# Mutating a minibinder against a cis-CaaD-like tautomerase

The target is a bacterial tautomerase cis-CaaD-like domain-containing protein.

Target sequence: MPLWKVYHPTNAFSAEDKQELAEKITNAYAGIPIPKFYAVVIFEELVKGNCFVGGVRNDKFIRFRVDHIARTLPGPILREWWMRTLEEVIAPFIKERGFDWEISIDETPCDLWTLQGEIPPPFESMAEKRWVEENKASPYTYQEKLPAGHFLLTPGVTG

Starting binder: SGYEKDVEEIVEEVKQMYKNGDKSEESFERVENKIAELSKEFQEDALIIAVKLMDGIKKETGMFSEYKNRLVRAMLRLAYHQ

Here is the predicted structure of the unmutated complex.
């Protein structure tokens, strides 16, 4: 679901910083919820002189590109809240260290996405709940695509 | 105005659960029911109420707390029903 690409200059982050930030990013999605293994964080190191902001070299700039695959936030109130939440997550590593930065999120379709060869299950489905609990992808039935707690779910419901 | 006192009371209840280490299903259900009742009473404000609750609970219990995480799901469900 979330892919985070963190473009940063050489020496911006230690190995410990990368571990901590990746964990905090992953934990920011725990309340949605999604399986933890959906969260992928990639650090892209840029040699100094390879980042320009407003046409000016900036070796203290961090760029976060985020893809939210198969999930959207409805309306500007929740979108603003989510961005404020993510700003709090990154602040100890970015703002509090004197970097300039920018973060943006692209929302992409659910039907061009696979994980470990599986099509990821619908939001709040029985299969998604199981993937959250197991923290791994596994095969699921058509019936498991229905919402968790759906009263019409019985053995033999056709897909 | 109409819902602000109720929001403060819900946040305070969750704050007390956090301080006491109360993770019982009964306490979460009680809070979730209060949130649902408040959102039904103030249907046009349900999204604003959800955001205020999420911010207040996050402030009192922490961004990564089990209390915030458990109740965020309940509040997002209310937001999606609007």
């Amino acid at each position: 679901m979330p892919l985070w690409k963190v473009y940063h200059p050489t020496n911006a982050f230690s190995a410990e910083d990368k571990q901590e930030l990746a964990e905090k990013i992953t934990n920011a999605y725990a309340g949605i919820p999604i399986p933890k293994f959906y969260a992928v964080v990639i650090f892209e190191e840029l040699v100094k002189g390879n980042c320009f902001v407003g046409g000016v070299r900036n070796d203290k700039f961090i760029r976060f590109r985020v893809d939210h695959i198969a999930r959207t936030l409805p309306g500007p109130i929740l979108r603003e809240w989510w961005m404020r939440t993510l700003e709090e997550v990154i602040a100890p590593f970015i703002k509090e260290r004197g970097f300039d930065w920018e973060i943006s999120i692209d929302e992409t379709p659910c039907d061009l996405w696979t994980l470990q060869g599986e099509i990821p299950p619908p939001f709040e489905s029985m299969a998604e709940k199981r993937w959250v609990e197991e923290n791994k992808a596994s095969p699921y039935t058509y019936q498991e695509k229905l919402p968790a707690g759906h009263f019409l779910l019985t053995p033999g419901v056709t897909g | 105005s109409g819902y602000e006192k109720d929001v403060e009371e819900i946040v305070e209840e969750v704050k007390q659960m956090y301080k006491n280490g109360d993770k019982s299903e009964e306490s979460f259900e009680r809070v979730e029911n209060k949130i649902a009742e408040l959102s039904k009473e103030f249907q046009e404000d349900a999204l604003i109420i959800a955001v205020k609750l999420m911010d207040g609970i996050k402030k009192e219990t922490g961004m990564f707390s089990e209390y915030k995480n458990r109740l965020v799901r309940a509040m997002l469900r209310l937001a999606y029903h609007q």

All structures here are computed, and each effect on binding is a judgement drawn from a predicted interface rather than a measurement.

## 1. M63K/F64E

In the starting template, binder loop residue M63 rests against target E88 and V89, and its neighbour F64 against target K24 and N27. From what the model says, M63K/F64E likely diminishes binding. The variant cannot be placed reliably on the target, so its contacts are unknown. Charging two nonpolar positions may spoil the loop's packing, and the template stays.

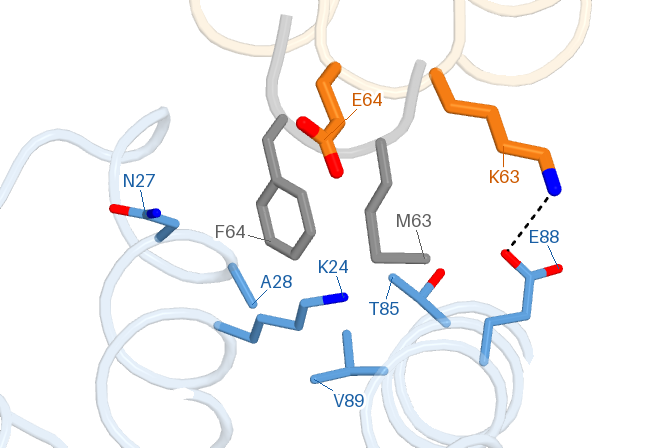
M63K/F64E near target K24, N27, E88 and V89, with old side chains gray, new ones orange and target residues blue. Here and below, any dashes link polar atoms that lie close in one sampled model; the text follows the consensus of the predictions, so the two can differ.

## 2. A50I/F64Y

Binder A50, in helix 3, has no stable target contact, while F64 lies against target K24 and N27. A50I/F64Y is expected to strengthen the complex greatly, and becomes the template. Y64 keeps the ring's packing and adds a hydrogen bond to the backbone of target K24, while I50 just grazes target L78. The added hydroxyl is a plausible cause, although the two mutations are not tested separately.

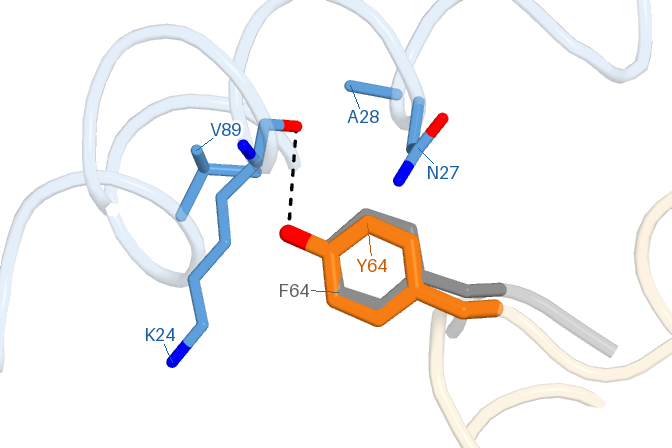
F64Y beside target K24, N27, A28 and V89.

## 3. N69P/Y80I

In binder helix 4, N69 meets target A30 and G31, while Y80 leans on target P74 and hydrogen-bonds to the T72 backbone. All told, the N69P/Y80I variant is predicted to bind far more weakly, and is dropped. No dependable arrangement of the complex emerges. Isoleucine lacks tyrosine's ring and hydroxyl, which could explain the loss, but this pair alone cannot assign the cause.

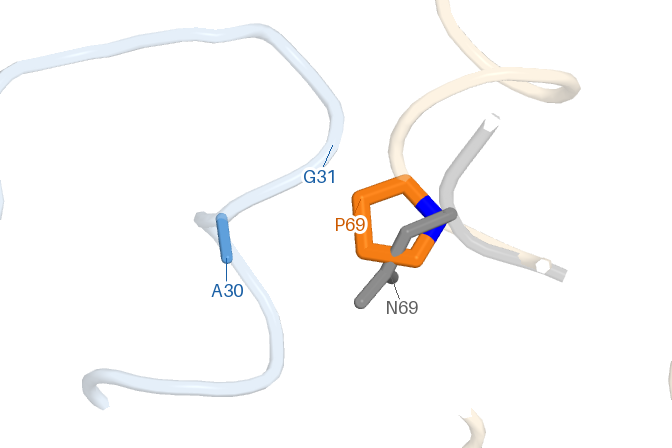
N69P beside target A30 and G31.

## 4. L47N/K68Y

Binder L47, in helix 3, sits against target I77 and L78, and K68, in helix 4, brushes target A28. The model says L47N/K68Y strengthens the interface greatly, so both mutations join the template. N47 keeps the same partners, and Y68 lightly contacts target W81 and T85.

Elsewhere, binder V72 gains contact with target G31, but binder D55 and K58 lose their respective hydrogen bonds to target W81 and T85, and K58 nears the similarly charged target R84. These mixed changes do not explain so large a gain.

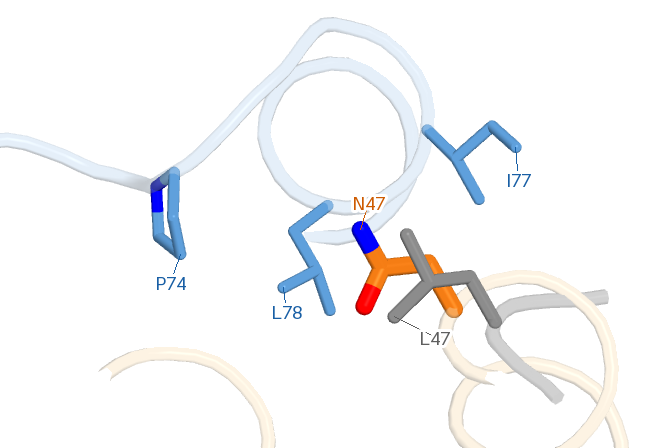
L47N beside target P74, I77 and L78.

## 5. V11I/H81N

Binder V11, in helix 1, makes no lasting target contact, and H81, in helix 4, only skims target E124. According to the model, V11I/H81N likely has no effect on binding, and the template is kept. Neither new residue engages the target, which suggests that the histidine's faint contact contributes little.

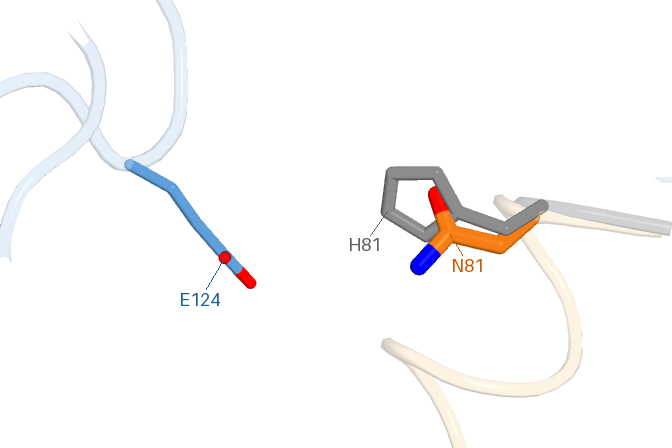
H81N with target E124.

## 6. N69P/H81N

Binder N69 lies against target A30 and G31, and H81 grazes target E124. N69P/H81N is expected to leave the complex about as stable as before, and is not adopted. P69 retains the A30 contact, N81 has no regular partner, and binder Y68 gains a hydrogen bond to target W81. Binder K58 no longer crowds target R84.

Proline may be tolerated because it sits early in the helix, where its missing backbone NH costs less. This points to Y80I as the likelier culprit in variant 3, although the template has since changed.

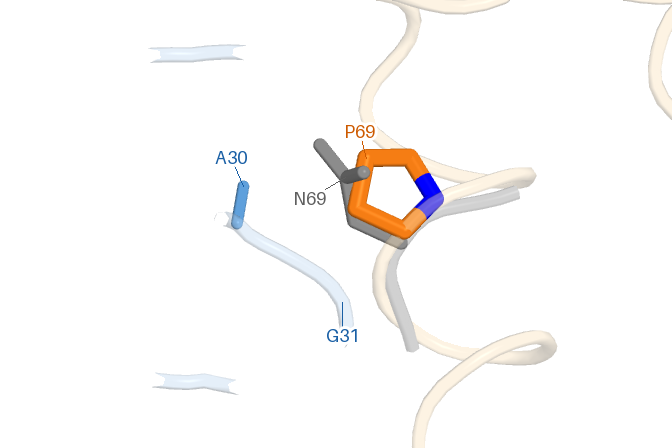
N69P with target A30 and G31.

## 7. V72N/A79Y

In binder helix 4, V72 nestles against target G31 and W81, and A79 just reaches target P74 and L78. Overall, the V72N/A79Y variant is predicted to bind far more weakly, and is discarded. N72 keeps only glancing contacts. Y79 presses against target P74 and L78, while binder Y80 loses its hold on P74. A polar residue at 72 probably weakens nonpolar packing, and a ring at 79 may compete with its neighbour for space.

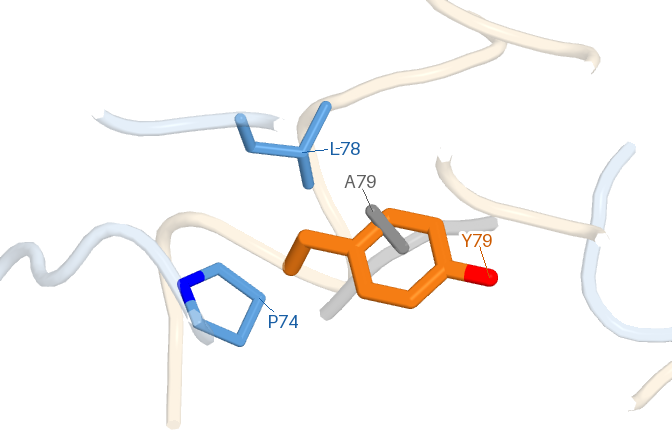
A79Y near target P74 and L78, with the old binder laid onto the new pose.

## 8. N69L/Y80W

Binder N69 contacts target A30 and G31. Binder Y80 lies across target R71, T72 and P74, hydrogen-bonding to R71 and the T72 backbone. The model says N69L/Y80W weakens the interface severely, so the template stands.

The binder shifts: L69 loses regular contact, and W80 settles among target Y29, I32, H68, R71, L73 and W82. New contacts form with target L153 and the P74 backbone, but binder N47 and K58 lose packing with target I77 and E88, and binder Y64 loses its hydrogen bond. The larger ring may favor a different seat at the expense of the other anchors, though N69L could also contribute.

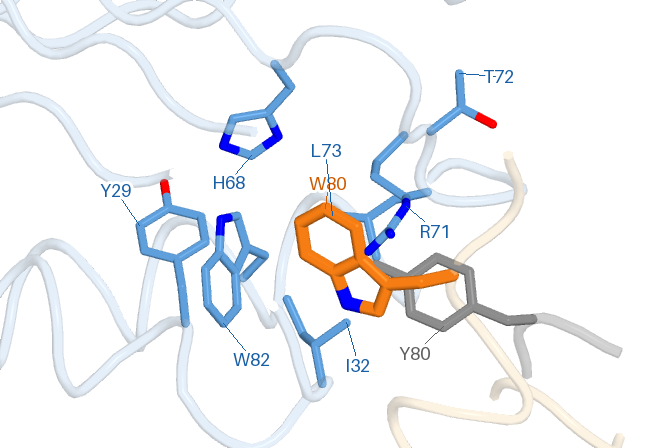
Y80W among target Y29, I32, H68, R71, T72, L73 and W82, with the old binder laid onto the new pose.

## 9. E25G/E29R

Binder E25 and E29 belong to helix 2 and have no persistent target partners. From what the model says, E25G/E29R likely makes no difference to binding, and the template is unchanged. The replacements also stay out of contact, which is presumably why a sizeable change in charge goes unfelt.

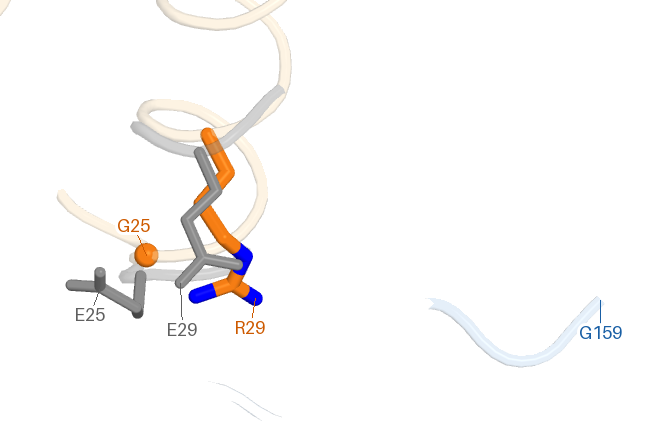
E25G/E29R shown with target G159.

## 10. E25N/R77A

Binder E25 is outside the interface, whereas R77, in helix 4, lies against target E124 and forms a salt bridge with it. E25N/R77A is expected to leave the strength of the complex essentially unchanged, and is not carried forward. N25 finds no partner, and A77 scarcely reaches E124. The bridge appears dispensable, perhaps because pairing the charges only just repays the cost of removing their water.

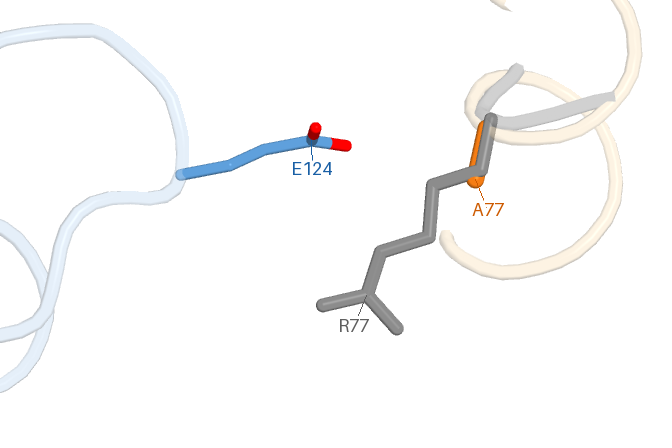
R77A beside target E124.

## 11. E25T/Y64E

Binder E25 has no target partner, while Y64 rests on target K24 and N27 and hydrogen-bonds to the K24 backbone. All told, the E25T/Y64E variant is predicted to bind more weakly, and is set aside. T25 remains out of contact, and E64 trades the ring's interactions for a salt bridge with target K24. Since position 25 tolerates other changes, Y64E is the likely cause: a charge pair seems a poor substitute for aromatic packing here.

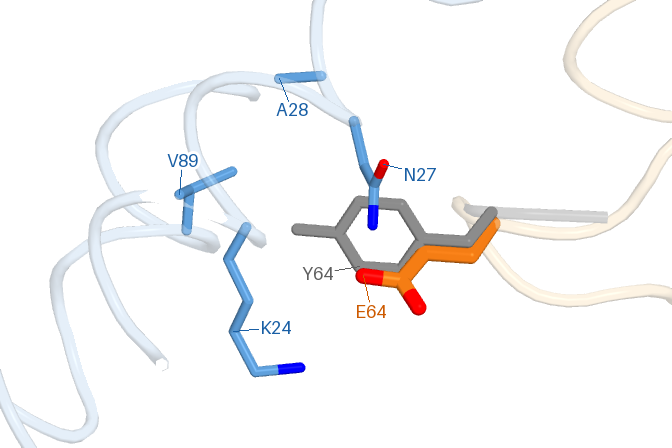
Y64E beside target K24, N27, A28 and V89.

## 12. Y68L/A79F

Binder Y68 lightly touches target W81 and T85, as A79 does target P74 and L78. In the model, Y68L/A79F weakens the interface sharply, and the template is retained. L68 loses contact, while F79 leans on target P74. Binder D55 and K58 regain hydrogen bonds to target W81 and T85, but K58 loses its packing with target E88, and binder Y64 its bond to the target backbone. As in variant 7, a ring at 79 may disturb the fit, although losing Y68 could matter too.

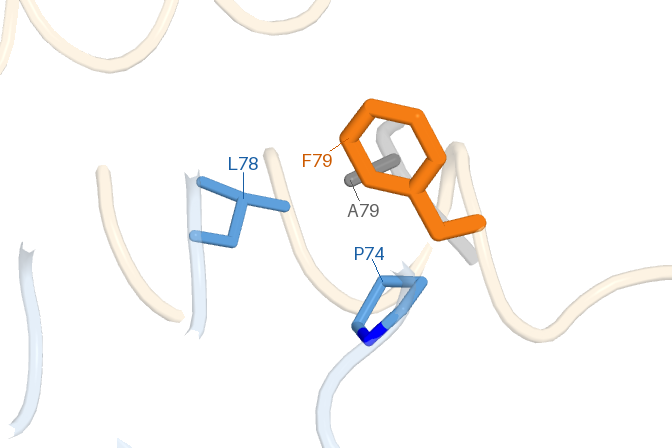
A79F beside target P74 and L78.

## 13. D55E/R73Q

Binder D55, in helix 3, forms a salt bridge with target R84. Binder R73, in helix 4, meets target P33 and shares a backbone-to-backbone hydrogen bond with target G31. By the model's account, D55E/R73Q likely has no effect on binding, and is not kept. E55 gives up the bridge and merely brushes target W81, while binder K58 is no longer close to R84, a possible compensation. Q73 contacts G31 and P33 and preserves the backbone bond, which needs no particular side chain.

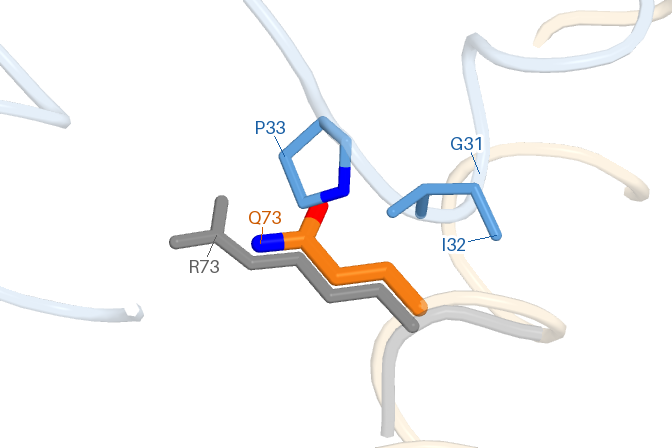
R73Q beside target G31, I32 and P33.

## 14. V51A/R77M

Binder V51, in helix 3, fits against target I77, L78 and W81, and binder R77 pairs with target E124. On balance, the V51A/R77M variant is predicted to bind more weakly, and is dropped. A51 only grazes I77 and L78, and M77 touches E124 without a salt bridge. Binder I50 gains packing with target L78, while binder M63 loses it with target E88. Because R77A is tolerated, the likelier cause is that alanine leaves the hydrophobic patch underfilled.

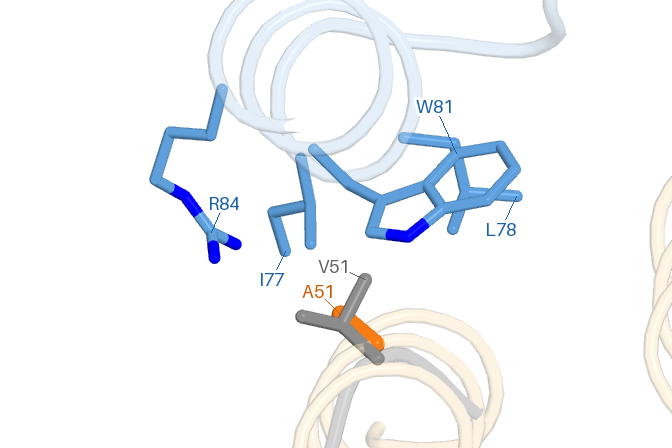
V51A facing target I77, L78, W81 and R84.

## 15. K58R/Y64R

Binder K58, in helix 3, forms a salt bridge with target E88 close to target R84, and Y64 holds target K24 and N27. The model says K58R/Y64R weakens the interface greatly, so the template remains. R58 keeps the bridge and adds a hydrogen bond to target T85, but R64 makes only faint contacts. Target W81 gains a hydrogen bond with binder D55 and loses packing with binder V72. Replacing the ring with a positive charge beside target K24 is a plausible cause, though K58R may share responsibility.

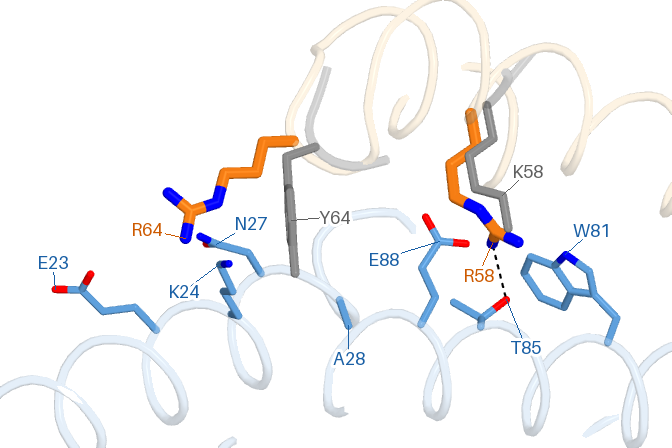
K58R/Y64R near target K24, N27, W81, T85 and E88.

## What this target wants from a binder

The best design is variant 4, which carries L47N/A50I/F64Y/K68Y and is predicted to bind far more strongly than the start.

Final binder: SGYEKDVEEIVEEVKQMYKNGDKSEESFERVENKIAELSKEFQEDANIIIVKLMDGIKKETGMYSEYYNRLVRAMLRLAYHQ

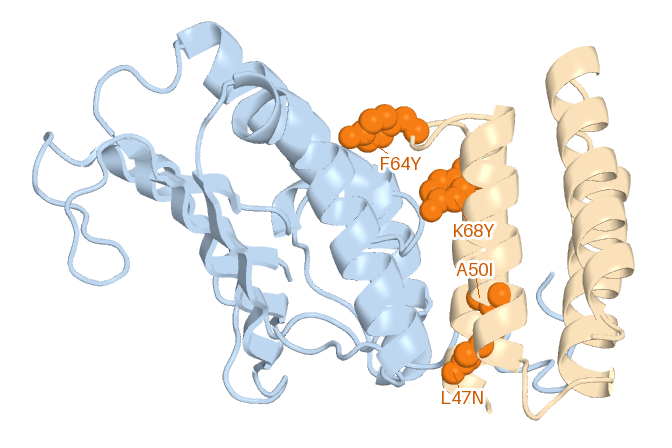
The final complex, with the target pale blue, the binder pale orange and side chains that differ from the start as orange spheres.

The predictions favor nonpolar side chains around target I77, L78 and W81, supplied by binder V51, M54, V72 and L76, with polar N47 accepted alongside. Binder M63 covers target T85, E88 and V89, and binder K58 pairs with E88. Tyrosine is favored at binder positions 64 and 80, where it combines ring packing with a hydrogen bond to the target backbone. Binder I50 and Y68 are worth retaining as members of the improving pairs, though their individual roles are unresolved.

The predictions disfavor variants with a charge at binder position 64, a replacement for Y80, a smaller residue at 51, a polar one at 72 or a ring at 79, although each was tried alongside another mutation. They tolerate proline at 69, glutamine at 73, changes away from the interface, and loss of the salt bridge at either 55 or 77.